The target was an HPr domain-containing protein from Paenibacillus.

Target sequence: MRVHEFIVQSDYDQQELIQISNLASSFISQIIITYTDPNDNEHVIDVKSLLGMILQPINAGTRIRLSTRGKDELEALETLIDCFSRVQGLEAEH

Starting minibinder: SHPFEGASPEEMEAMLRIMFGVVREFKRANRGDRRAADRVRAEALEAAPEARDTIERIYREIVLN

The two are predicted to dock like this:
Amino acid sequence: MRVHEFIVQSDYDQQELIQISNLASSFISQIIITYTDPNDNEHVIDVKSLLGMILQPINAGTRIRLSTRGKDELEALETLIDCFSRVQGLEAEH
Amino acid sequence: SHPFEGASPEEMEAMLRIMFGVVREFKRANRGDRRAADRVRAEALEAAPEARDTIERIYREIVLN
């Protein structure tokens, strides 16, 4: 299992969440996000689930934990870290 | 619990139209990739099987049209 924690820089829009969930679905590994809301409730989101991603929006400033487990877990984690960063608009065209 | 639990039929239809509408625009930008739309359809059927006719009608209207 591979794990990466980061703080969300801005709210993701619905098109960004579609891109993320589509990319996640290309991997064999289980891919989840976990975070604790301000009321100490833990949330688990399946990144491959577009309904889960759209209907449980993660606010900017939330510390999330991205986890991958499976045959391609390293490649999945690295690719999704890059995708989450890219859809935040922090990486300009080369 | 799933996202449609406790929703009225009108609320569920509105949510489905928004979700499929967004996926339609993404599909147009990606020229025919509809994996996200097919996933939303499957997840909605799993979450609310009693609303199958509504889910399928919205999918045909928004995604297949």

All structures and binding outcomes described here were predicted by computation, and none was measured.

## Step 1: Position 43

The first edit was E to R at position 43 of the starting design, which served as the incumbent, or best design so far. In the binder's second helix, E43 lay against target S49 and L51, hydrogen bonding to S49 and the L51 backbone. Set against the incumbent, the variant came out far worse in predicted binding and was dropped. It had no reliable bound pose, probably because arginine cannot accept hydrogen bonds as a carboxylate does.

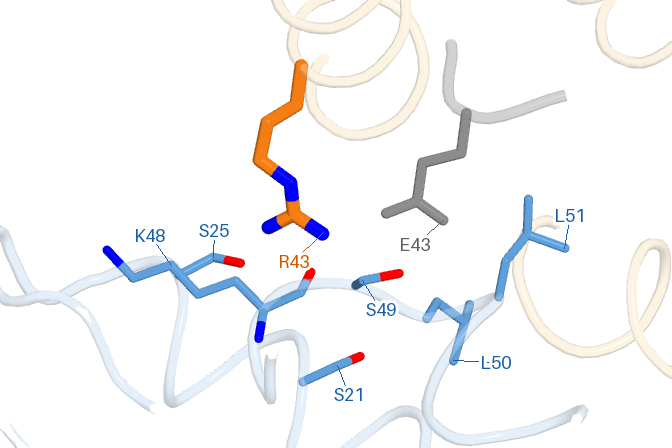
E to R at position 43, overlaid on the incumbent's pose near target S49 and L51, with the old side chain gray, the new one orange and target residues blue. Throughout, dashed lines are the polar contacts of just the one model drawn; some don't hold up in repeat predictions, and the text doesn't count them.

## Step 2: Position 21

The edit G to R at position 21 changed a first-helix residue that had no steady target contact. Predicted association was disfavored relative to the incumbent, which stayed. The variant could not be placed with confidence, and the contacts do not explain why.

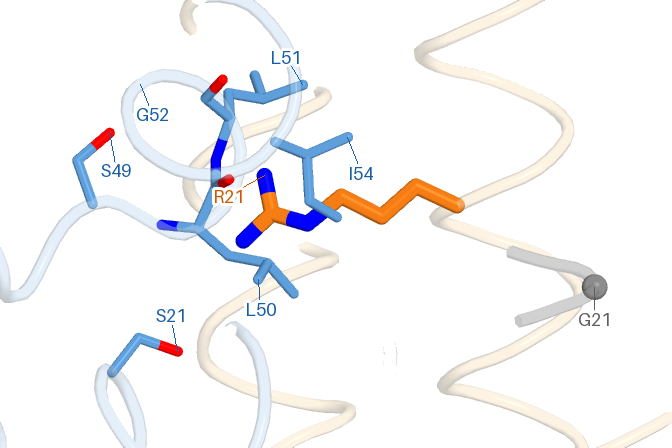
G to R at position 21, overlaid on the incumbent's pose, with target L50, L51 and I54.

## Step 3: Positions 26 and 43

This step paired F to G at position 26 with E to A at position 43. F26, in the first helix, rested on target I18 and Q19, while E43 bonded to target S49 and L51. With these edits, the binder was expected to bind far less tightly, and neither was kept. No dependable pose emerged. Losing the ring, losing the carboxylate or loosening the helix with glycine could each have contributed.

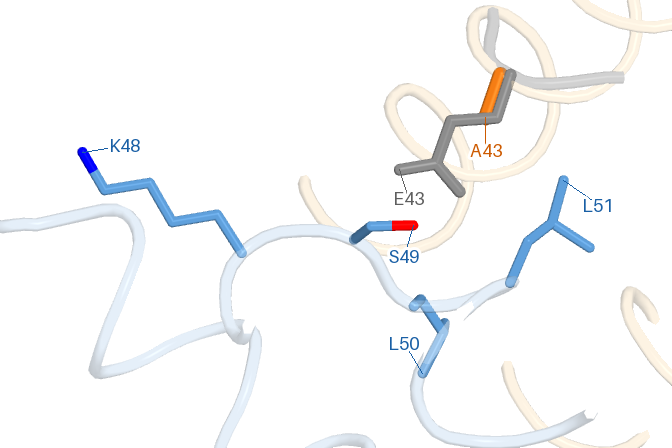
E to A at position 43, overlaid on the incumbent's pose beside target K48 through L51.

## Step 4: Position 36

Next came A to I at position 36, in the second helix, where the alanine's backbone hydrogen bonded to target N22. The edit made predicted binding stronger, and this variant became the incumbent.

I36 packed against target I18 and L50, suggesting that the larger side chain covered a hydrophobic patch beyond alanine's reach. Elsewhere, binder P3 met target L51, and binder V22 gained contact with target I54 and a backbone hydrogen bond to target Q15. Binder R39 lost its bond to the target K48 backbone.

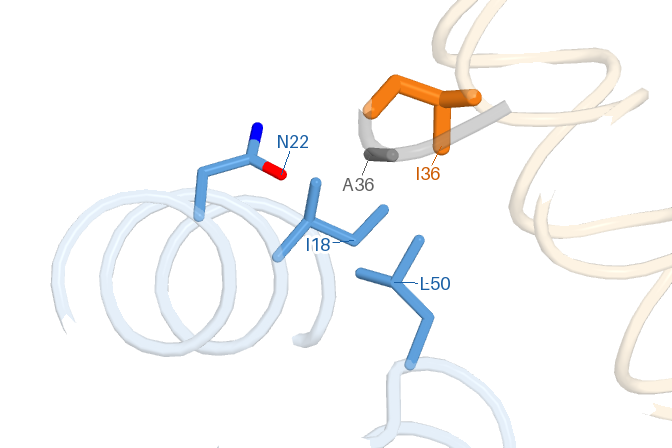
A to I at position 36, with target I18, N22 and L50.

## Step 5: Position 26

The edit F to L at position 26 replaced a ring that now lay against target Q15 and I18. Relative to the incumbent, the variant was predicted to bind far worse and was set aside. Leucine kept target I18 but lost Q15. Binder V22 also lost target Q15 and I54, although binder M19 picked up I54. Hydrophobicity alone seemed insufficient here, perhaps because the site needs a ring's reach and flat face.

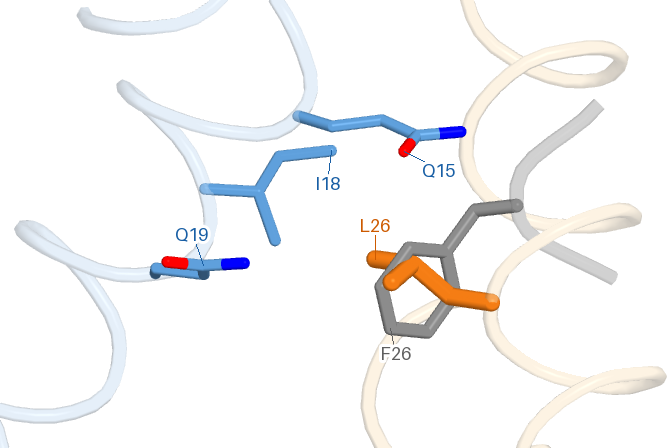
F to L at position 26, with target Q15, I18 and Q19.

## Step 6: Position 39

In the second helix, R to M at position 39 replaced a residue that hydrogen bonded to target N22 and leaned on target L50. The computed comparison came out about even, so the incumbent stayed. Methionine kept the L50 contact without the N22 bond, and binder E43 stopped packing against L50. The arginine's polar tip apparently added little, as often happens when water competes for a surface hydrogen bond.

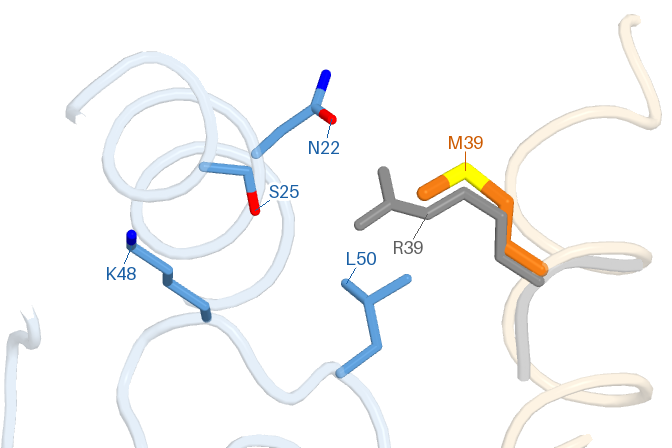
R to M at position 39, with target N22, S25, K48 and L50.

## Step 7: Positions 19 and 23

The first helix received M to A at position 19 and V to A at position 23. M19 had packed against target L51 and L55, while V23 only grazed target I18 and I54. For the binder carrying both, predicted association was favored over the incumbent, and both edits were carried forward alongside I36.

A19 lightly brushed target L51, I54 and L55, and A23 made no lasting contact. Binder R39 regained its bond to the target K48 backbone, while binder P3 lost target L55. Smaller side chains may have let the helices settle better, but neither edit can be credited alone.

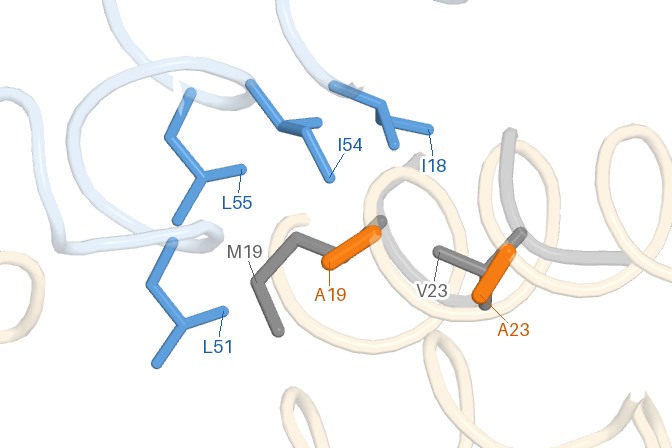
M to A at position 19 and V to A at position 23, with target I18, L51, I54 and L55.

## Step 8: Positions 15 and 36

Here M to Q at position 15 accompanied I to R at position 36. M15, in the first helix, touched target L55, and I36 covered target I18 and L50. With this pair, the binder was expected to bind much less tightly, and the incumbent stood. No trustworthy pose was found. Both edits put polar groups against hydrophobic surface, a likely cost that cannot be divided between them.

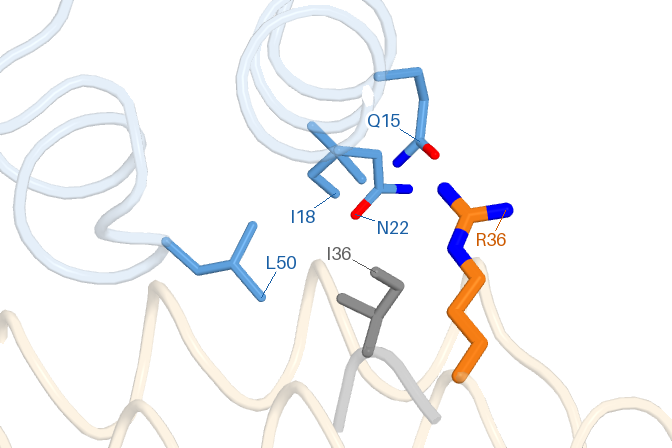
I to R at position 36, overlaid on the incumbent's pose near target I18, N22 and L50.

## Step 9: Position 22

The edit V to R at position 22 changed a first-helix residue that sat against target Q14 and I54. It made modelled binding weaker and was discarded. Arginine kept Q14 and hydrogen bonded to the I54 backbone. Binder A19 settled onto target I54 and L55, and binder E25 bonded to target Q14. These gains do not explain the result, though confining a long, charged side chain may have cost more than they returned.

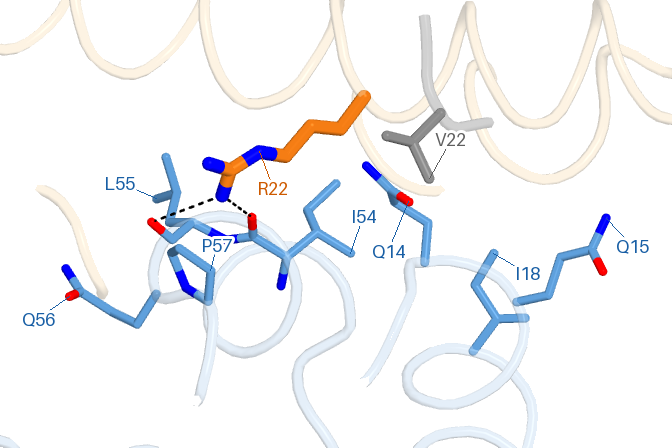
V to R at position 22, with target Q14, Q15, I54 and L55.

## Step 10: Positions 40 and 43

This step combined V to M at position 40 with E to M at position 43, both in the second helix. V40 touched target L50, while E43 lay along target S49 through L51, bonding to S49 and the L50 and L51 backbone. Relative to the incumbent, predicted binding was far worse, and the pair was dropped.

M40 reached target L50 and I54, and M43 still touched target S49 and L51, but the glutamate's hydrogen bonds vanished. So did those from binder R39 to target S25 and the K48 backbone. Packing probably could not replace this polar network, although M40 may also have hurt.

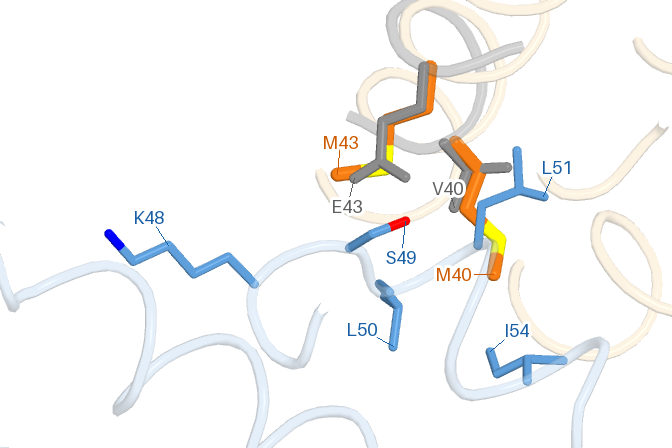
V to M at position 40 and E to M at position 43, with target S49, L50, L51 and I54.

## Step 11: Position 26

The edit F to Y at position 26 added a hydroxyl to the ring resting on target Q15 and I18. Predicted binding came out roughly equivalent, and the incumbent kept F26. Tyrosine touched the same residues, consistent with the aromatic ring being what matters.

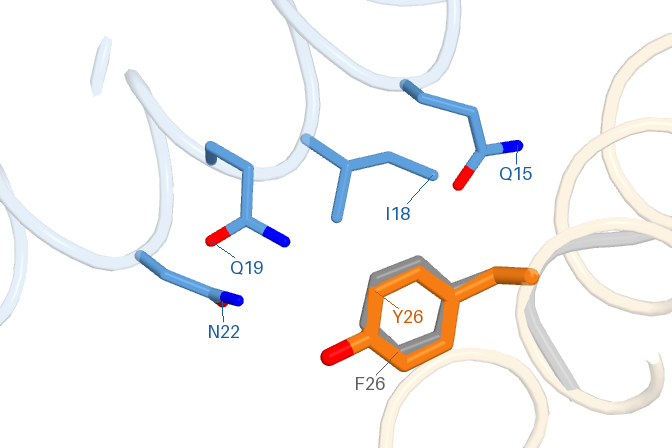
F to Y at position 26, with target Q15, I18, Q19 and N22.

## Step 12: Position 43

Next was E to W at position 43, where the glutamate bonded to target S49 and the L50 and L51 backbone. Predicted association was strongly disfavored relative to the incumbent, which remained. The variant had no credible pose. Like arginine, alanine and methionine, tryptophan lacks the carboxylate this site appears to need.

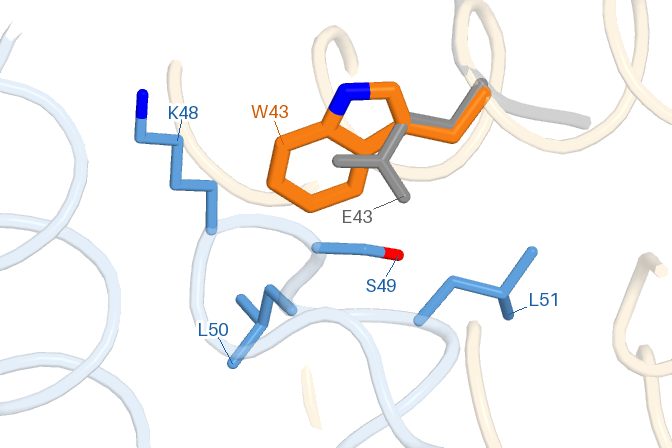
E to W at position 43, with target K48 through L51.

## Step 13: Positions 22 and 40

The edits were V to A at position 22, which touched target Q14 and I54, and V to W at position 40, which touched target L50. With both, the binder was expected to bind far less tightly, and neither was retained. Its placement became uncertain. Tryptophan may have crowded the interface, though lost packing at position 22 could also have mattered.

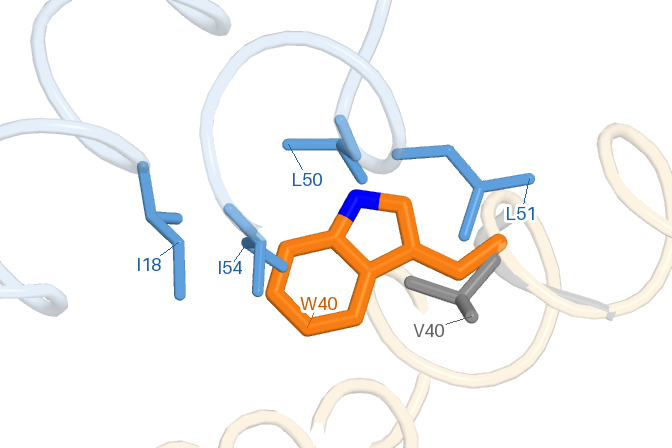
V to W at position 40, overlaid on the incumbent's pose near target L50, L51 and I54.

## Step 14: Positions 18 and 22

In the first helix, I to P at position 18 came with V to S at position 22. Binder I18 had touched target L55, and V22 had touched target Q14 and I54. The edits made predicted binding much weaker and were dropped.

P18 had no steady contact, while S22 kept target Q14, lost I54 and bonded through its backbone to target Q15. Binder P3 shifted from target L51 to L55, and binder A19 gained target I54. Proline plausibly disturbed the helix, but its effect was not isolated.

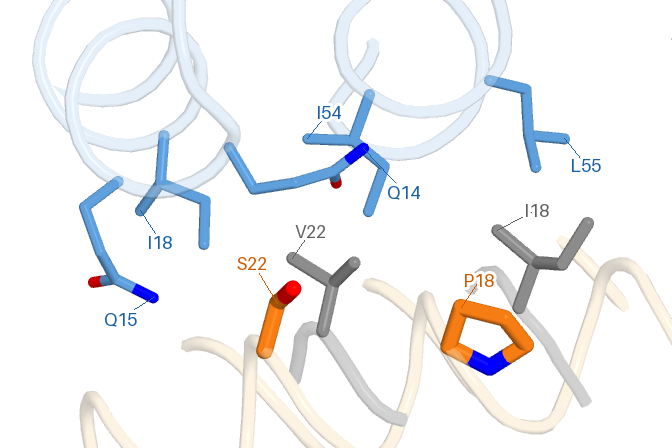
I to P at position 18 and V to S at position 22, with target Q14, Q15, I54 and L55.

## Step 15: Position 19

The edit A to L at position 19 enlarged a residue that only skimmed target L51, I54 and L55. Relative to the incumbent, the variant was predicted to bind about the same, so A19 stayed. Leucine packed against each of those residues, suggesting that extra contact here was tolerated but brought little net benefit.

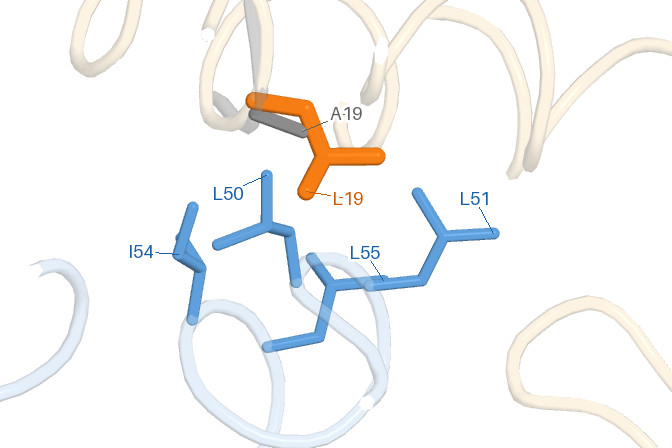
A to L at position 19, with target L51, I54 and L55.

## Step 16: Position 3

In the binder's opening loop, P to F at position 3 replaced a residue lying against target L51. Computed binding came out about level, and the incumbent was unchanged. Phenylalanine kept L51 and added target G52, a contact that may count for little when made from a loop near the chain's end.

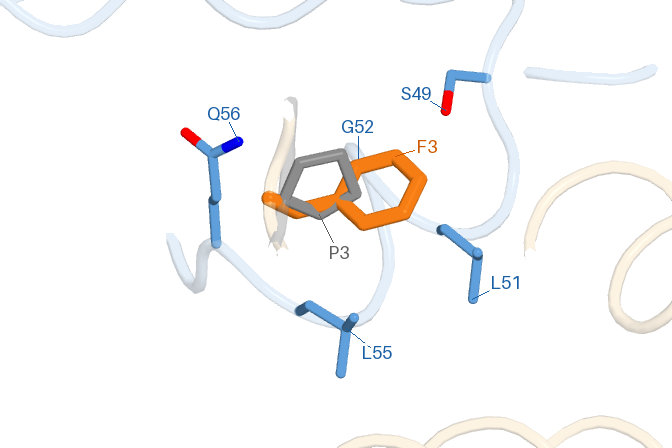
P to F at position 3, with target L51, G52 and L55.

## Step 17: Position 22

The edit V to Q at position 22 replaced the valine beside target Q14 and I54. Predicted association was favored over the incumbent, and the edit was kept. Q22 preserved both contacts and hydrogen bonded to target Q15 through its side chain and backbone. A neutral amide probably suited this partly polar site, offering more reach than serine or alanine without arginine's charge.

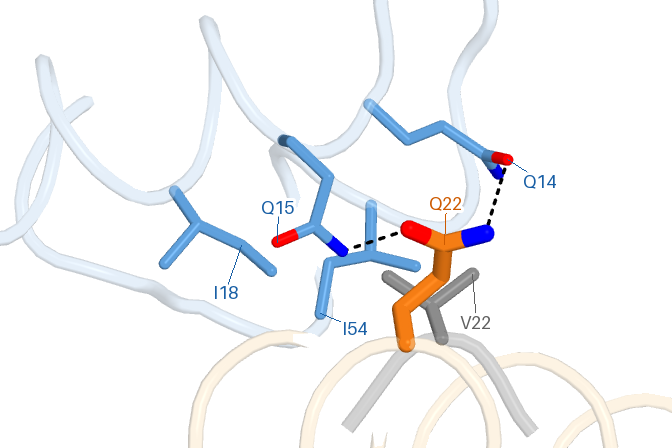
V to Q at position 22, with target Q14, Q15, I18 and I54.

## What the target wants

The best design carried M to A at position 19, V to Q at position 22, V to A at position 23 and A to I at position 36. It was predicted to bind far better than the start, with a confidently modelled interface.

Final sequence: SHPFEGASPEEMEAMLRIAFGQAREFKRANRGDRRIADRVRAEALEAAPEARDTIERIYREIVLN

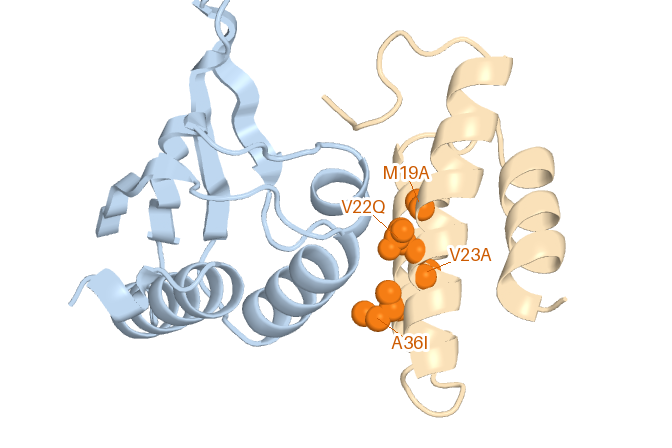
The final complex, with the target pale blue, the binder pale orange and side chains that differ from the start as orange spheres.

The predictions favor glutamate at binder position 43, hydrogen bonding to target S49 and the L50 and L51 backbone. They also favor an aromatic ring at 26 against target I18, isoleucine at 36 against target I18 and L50, and glutamine at 22 to engage target Q15. Alanines at 19 and 23 are favored as a pair, though 19 also accepts leucine. Position 3 tolerates phenylalanine, and 39 tolerates methionine.

Binder M15 and I18 against target L55, and the compact binder V40 against target L50 and L51, look worth keeping, although they were changed only in paired edits. Binder F4, against target L51, was never varied.

The predictions argue against removing the carboxylate at 43 or the ring at 26, and against arginine at 21 or 22. Less certainly, they disfavor polar residues at 15 and 36, bulk at 40 and proline within the first helix.